An RNA-binding S4 domain-containing protein from Atribacterota poses a mixed chemical problem. Its surface interleaves basic loops, acidic loops and hydrophobic strand residues, so a binder has to cover nonpolar patches without stranding the charges beside them. The binder here is a nanobody of 123 residues. All structures and binding outcomes below are computed predictions, and none is an experimental measurement.

Target sequence: MRLDKYLKVTKLIKRRTQAQIACKNNRVYLNSHIAKPSSMVKVGDEIKIVSPVMMLRVKVLQIPVNNQYSDDFFDVIEQKKLEAE

Starting nanobody: ELQLVESGGGLVQAGGSLTVSCAASGFTLSSGPSGWSRQAPGKERELVAMIRRFGRTFYADTVEGRFTISRDNAKNTLYLQMNSLKPEDTAMYYCVANSDGAYFGGFNLDNYWGQGTQVTVSG

Numbering runs sequentially along each chain and follows no antibody scheme. At the start, the binder's CDR2 loop lies along target residues Y69 to V76, while CDR3 meets the target's K11 to K14 loop and the area around M54 and L56. This design is the first baseline, meaning the best design so far, on which each trial is built.

## Trial 1: R52M/R53L/F58Y/D100Q

Given R52M/R53L/F58Y/D100Q, the model expects essentially unaltered binding. In CDR2, M52 stays against target D71 and F74 but lacks arginine's hydrogen bonds to their backbone. Binder L53 removes a positive charge near target K11 and gains a backbone bond to D71, while binder Y58 and Q100 keep their neighbours. Losses and gains may cancel, and the baseline stays.

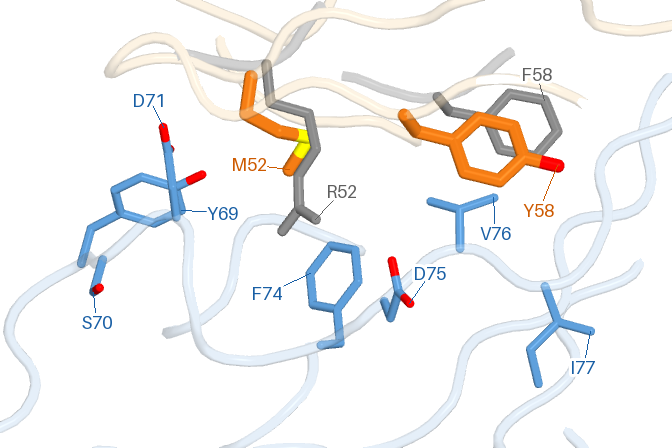
R52M and F58Y near target D71, F74 and V76, with old side chains gray, new ones orange and target residues blue. Dashes in these pictures mark polar contacts in a single prediction; the discussion ignores those that don't recur across predictions.

## Trial 2: F58I

F58I is predicted to weaken binding to the target. The CDR2 phenylalanine rests on target V76, and with isoleucine the model cannot place the binder reliably. A shorter, branched side chain may fail to reach that strand. F58 stays.

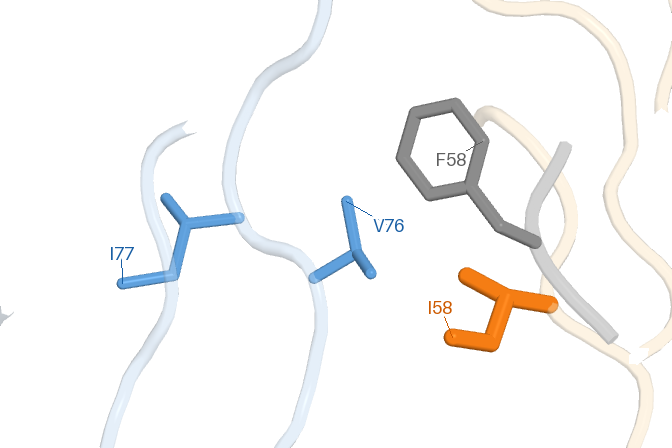
F58I beside target V76 and I77.

## Trial 3: M50S/F54N

Against the baseline, M50S/F54N lowers predicted affinity. In CDR2, M50 only grazes target Q79, whereas F54 lies against target Y69 and D71. The variant has no dependable pose. Lost nonpolar surface is a plausible cause, though neither edit can be singled out, and both are dropped.

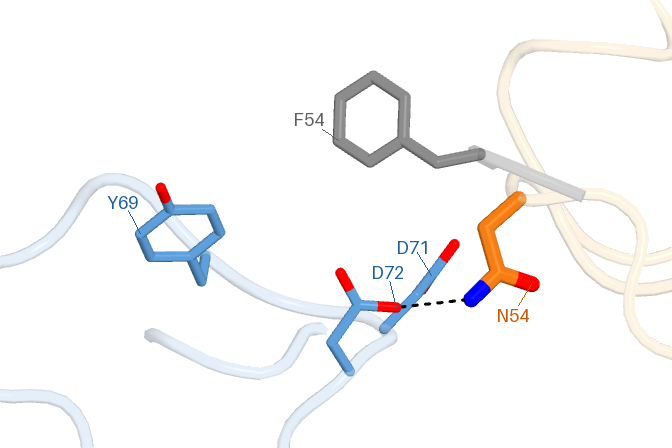
F54N beside target Y69, D71 and D72.

## Trial 4: L109D

Given L109D, expected binding is about the same. The CDR3 leucine sits against target S51 and V53, which aspartate hardly reaches. That contact apparently contributes little on balance. The baseline is unchanged.

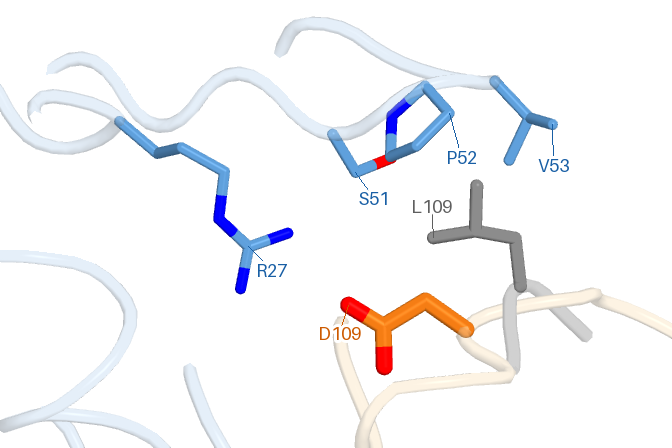
L109D near target S51, P52 and V53.

## Trial 5: M50Y/R56Y

M50Y/R56Y weakens modelled binding. Binder R56 forms salt bridges with target D72 and D75, which a neutral tyrosine cannot replace, and binder Y50 adds bulk where methionine skims target Q79. Either could matter, but no reliable pose emerges to distinguish them. Neither edit is kept.

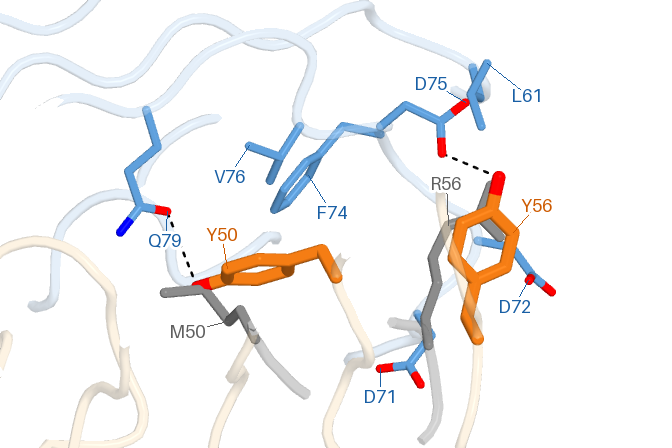
R56Y and M50Y with target D71, D72, D75 and Q79.

## Trial 6: R56H/F58L/G101N/Y103A

Relative to the baseline, R56H/F58L/G101N/Y103A lowers predicted affinity. CDR2 loses the arginine that pairs with target D72 and D75 and the ring that covers V76. In CDR3, alanine removes the ring lying on target L12, L56 and F74, and asparagine replaces a glycine near K11. The binder's placement becomes uncertain, and the set is dropped with no single cause identified.

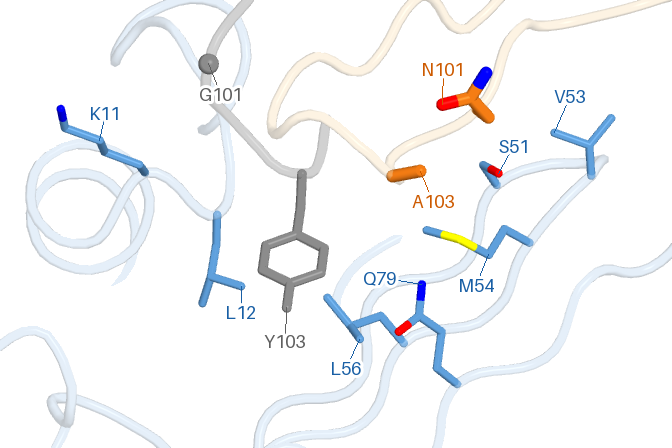
Y103A and G101N near target K11, L12, M54 and L56.

## Trial 7: G101D

With G101D, the model expects much the same binding. The new CDR3 aspartate makes a salt bridge with target K11, which glycine only brushes, while binder F107 loses contact with target I21. The ion pair may do little more than repay the cost of shedding water. G101 stays.

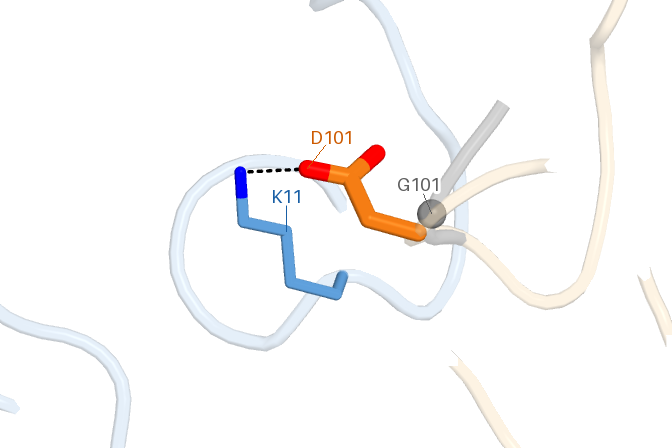
G101D beside target K11.

## Trial 8: D100A/G106N

D100A/G106N leaves predicted binding roughly unchanged. In CDR3, A100 gives up most of aspartate's contact with target K14, and N106 is as marginal to target Q18 as glycine is. Both positions seem peripheral in this pose, and the baseline stands.

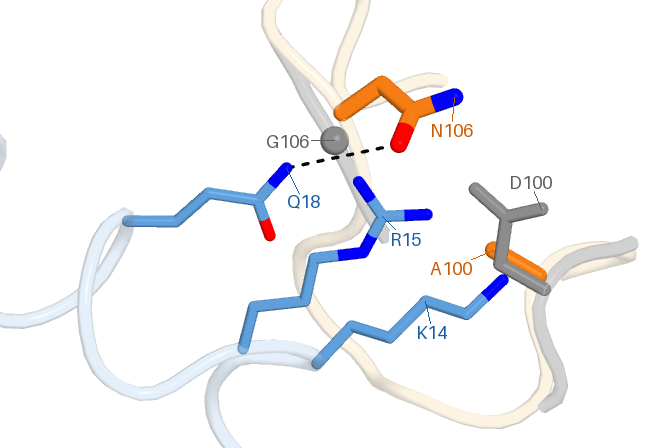
D100A and G106N near target K14, R15 and Q18.

## Trial 9: G55F/L109G

Compared with the baseline, G55F/L109G raises predicted affinity. Binder F55 keeps glycine's backbone hydrogen bond to target D71, while G109 largely withdraws from target S51 and V53. Elsewhere, binder D110 gains a salt bridge with target K81, and binder F104 lets go of target I13 and K14. Glycine may let CDR3 settle differently, but the contacts do not clearly explain the gain. Both edits enter the baseline.

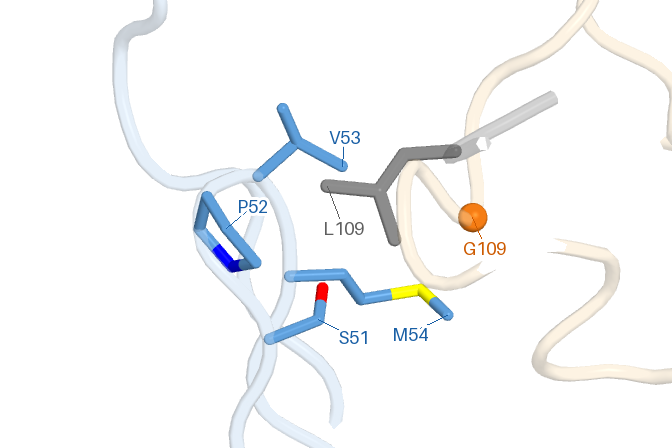
L109G near target S51, V53 and M54.

## Trial 10: A102P

Given A102P, the model expects improved binding. The pose shifts, and this CDR3 position moves from target I13 and K14 to K11, Y69 and F74. Binder Y103 and F104 lose their backbone pairing with target K11 and L12, but Y103 gains a hydrogen bond to the L12 backbone. Proline probably stiffens the loop while offering a nonpolar ring to the target's aromatics. P102 is carried forward.

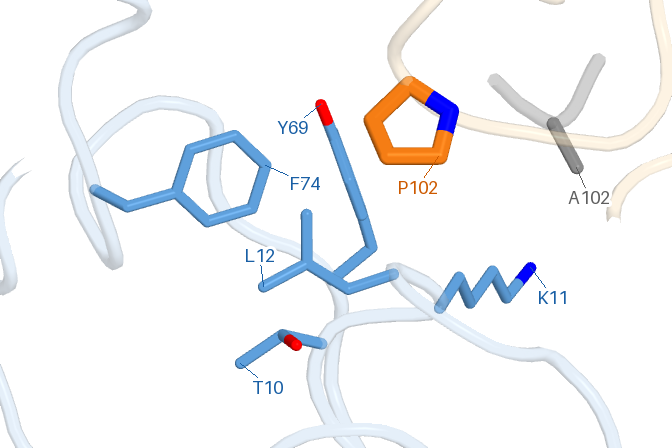
A102P near target K11, Y69 and F74, with the old binder laid onto the new pose.

## Trial 11: Y103F

Y103F weakens computed binding. The CDR3 ring still lies on target L12, M54 and L56, but the hydrogen bond to the L12 backbone and the contact with Q79 disappear. The hydroxyl therefore seems valuable, and a new salt bridge from binder D100 to target K14 does not compensate. Y103 stays.

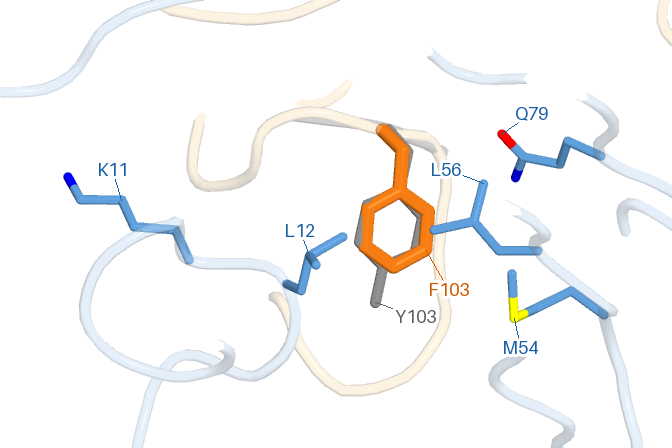
Y103F among target L12, M54, L56 and Q79.

## Trial 12: F55L/F58Y/P102A/F104T

Against the baseline, F55L/F58Y/P102A/F104T lowers predicted affinity sharply. CDR3 loses the proline beside target F74 and the ring against target L82. In CDR2, the edits alter residues that meet target D71 and the V76 to E78 stretch. With no trustworthy pose, the loss cannot be divided among them, and all are discarded.

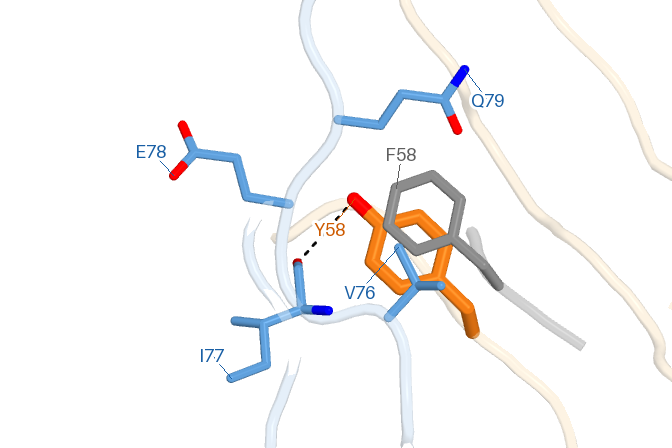
F58Y along target V76, I77, E78 and Q79.

## Trial 13: F54L/F55G/F58R/N98R

With F54L/F55G/F58R/N98R, expected binding improves. Binder R58 keeps phenylalanine's contact with target V76 and I77, adding a salt bridge to D75 and a hydrogen bond to the I77 backbone. Binder L54 and G55 preserve the earlier contacts, R98 has no consistent partner, and G106 now pairs with the backbone of target E83 and E85. Arginine's long stem and charged tip plausibly suit a nonpolar strand beside an acid, although its effect is not isolated. The whole set enters the baseline.

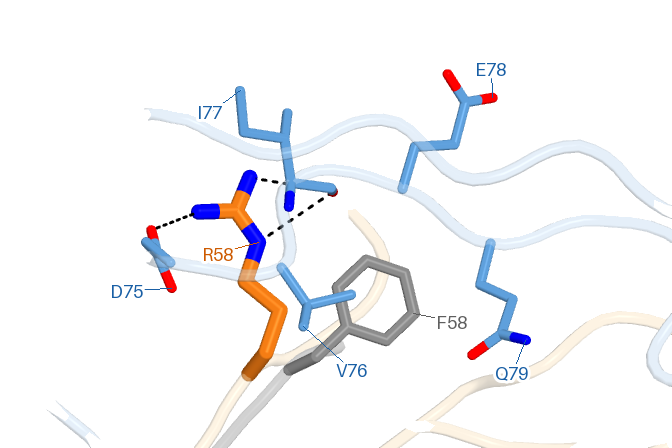
F58R beside target D75, V76 and I77.

## Trial 14: R53I/L54N/R56H/R58V

R53I/L54N/R56H/R58V greatly weakens predicted binding. The pose shifts, and CDR2 positions 53 and 54 leave target Y69. Binder H56 and V58 lack the arginines' salt bridges to the target's D72 and D75 patch. New hydrogen bonds from binder N54 and H56 to those acids appear to be poor substitutes for charge pairing and nonpolar contact. The baseline holds.

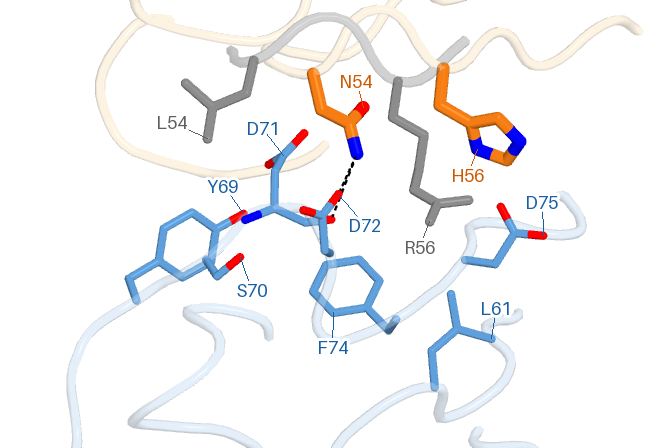
L54N and R56H near target Y69, D71, D72 and D75.

## Trial 15: P102A

Relative to the baseline, P102A lowers modelled affinity. The pose shifts, and binder A102 meets target K14 instead of K11 and F74, while binder Y103 resumes backbone pairing with target K11. This partly reverses trial 10 and supports the idea that proline sets the loop's position. P102 stays.

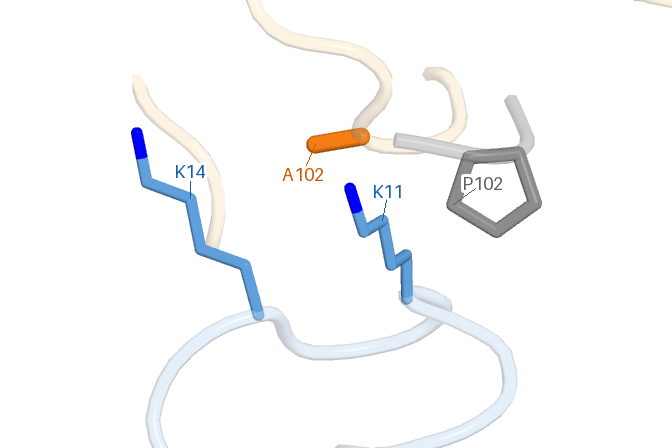
P102A near target K11 and K14, with the old binder laid onto the new pose.

## Trial 16: R52K

Given R52K, the model expects greatly diminished binding. The CDR2 lysine still bonds to the backbone of target D71 and F74, and even adds a salt bridge with D75. However, it no longer rests against F74 and V76, and binder M50 and R58 also lose target V76. Arginine's broad, flat tip may supply a fit that charge alone cannot. Methionine, tolerated among other edits in trial 1, does keep the F74 contact. R52 stays.

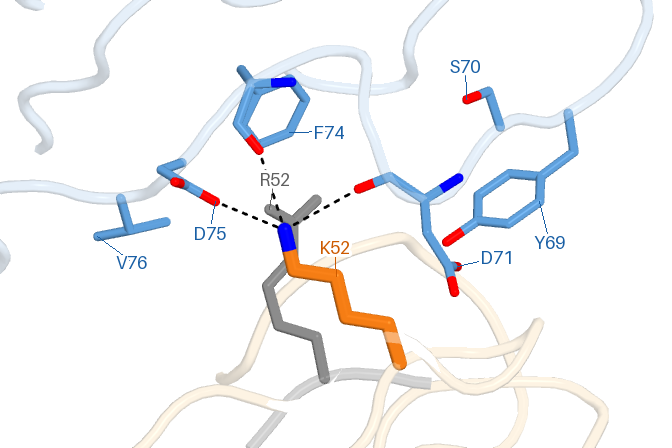
R52K among target D71, F74, D75 and V76.

## Trial 17: G105H

G105H is predicted to weaken binding severely. The CDR3 glycine skims target L82 to A84, whereas histidine, in a shifted pose, lies on L12, M54 and L56 and bonds to the L12 backbone. Meanwhile, binder R56 and R58 lose bonds to the backbone of target D71 and I77. Accommodating the side chain seems to cost more across the interface than it gains locally. G105 stays.

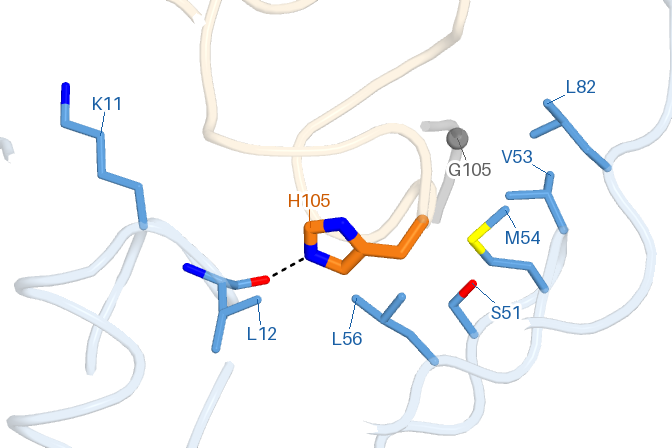
G105H near target L12, S51, M54 and L56.

## Trial 18: R58Y/F104L/G105E/G106S

Compared with the baseline, R58Y/F104L/G105E/G106S lowers predicted affinity. Binder Y58 keeps target V76 and bonds to the Q79 backbone, but forfeits the D75 salt bridge. In CDR3, L104 loses target L82, E105 makes only glancing contact, and S106 lacks the backbone pairing with target E83 and E85. A looser hold on the target's tail may share responsibility with the lost ion pair. None of these edits is kept.

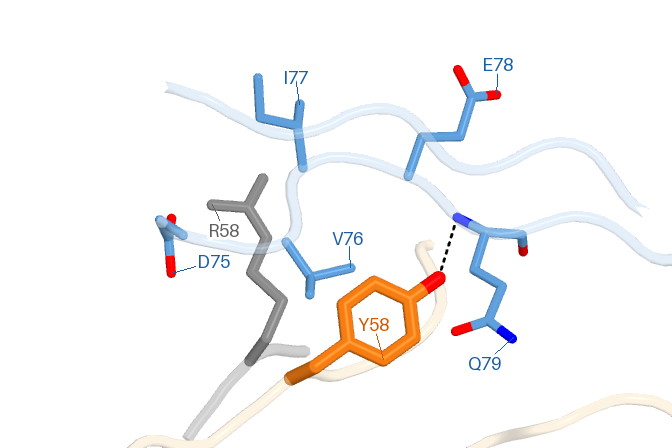
R58Y along target D75, V76, E78 and Q79.

## The best design and what the target favors

The best design is that of trial 13, predicted to bind far better than the start and modelled with a confident interface. It carries F54L/F58R/N98R/A102P/L109G, with position 55 back at glycine.

Final nanobody: ELQLVESGGGLVQAGGSLTVSCAASGFTLSSGPSGWSRQAPGKERELVAMIRRLGRTRYADTVEGRFTISRDNAKNTLYLQMNSLKPEDTAMYYCVARSDGPYFGGFNGDNYWGQGTQVTVSG

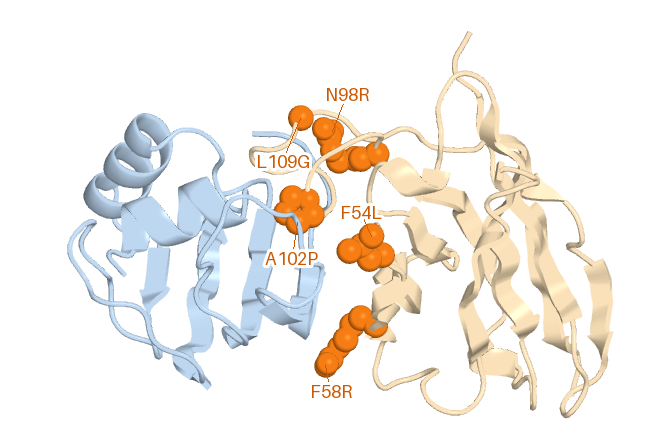
The final complex, with the target pale blue, the binder pale orange and side chains that differ from the start as orange spheres.

The predictions favor a CDR2 that combines positive charge with close nonpolar contact. Binder R52 fits against target D71, F74 and V76, while binder R56 and R58 engage the acidic patch of target D72 and D75. At binder position 54, either leucine or phenylalanine covers target Y69.

In CDR3, they favor proline at 102 against target K11 and F74, and tyrosine at 103, with its ring on target L12 and L56 and its hydroxyl available to the L12 backbone. Binder F104 covers target L82, and glycines at binder positions 105 and 106 appear to let the loop follow the target's tail.

The clearest things to avoid, each predicted to weaken binding on its own, are lysine at binder position 52, isoleucine at 58, alanine at 102, phenylalanine at 103 and histidine at 105. Every set that replaces binder R56 also fares worse. An added salt bridge or a larger side chain is not enough in itself: the predictions favor residues that let both loops stay seated together.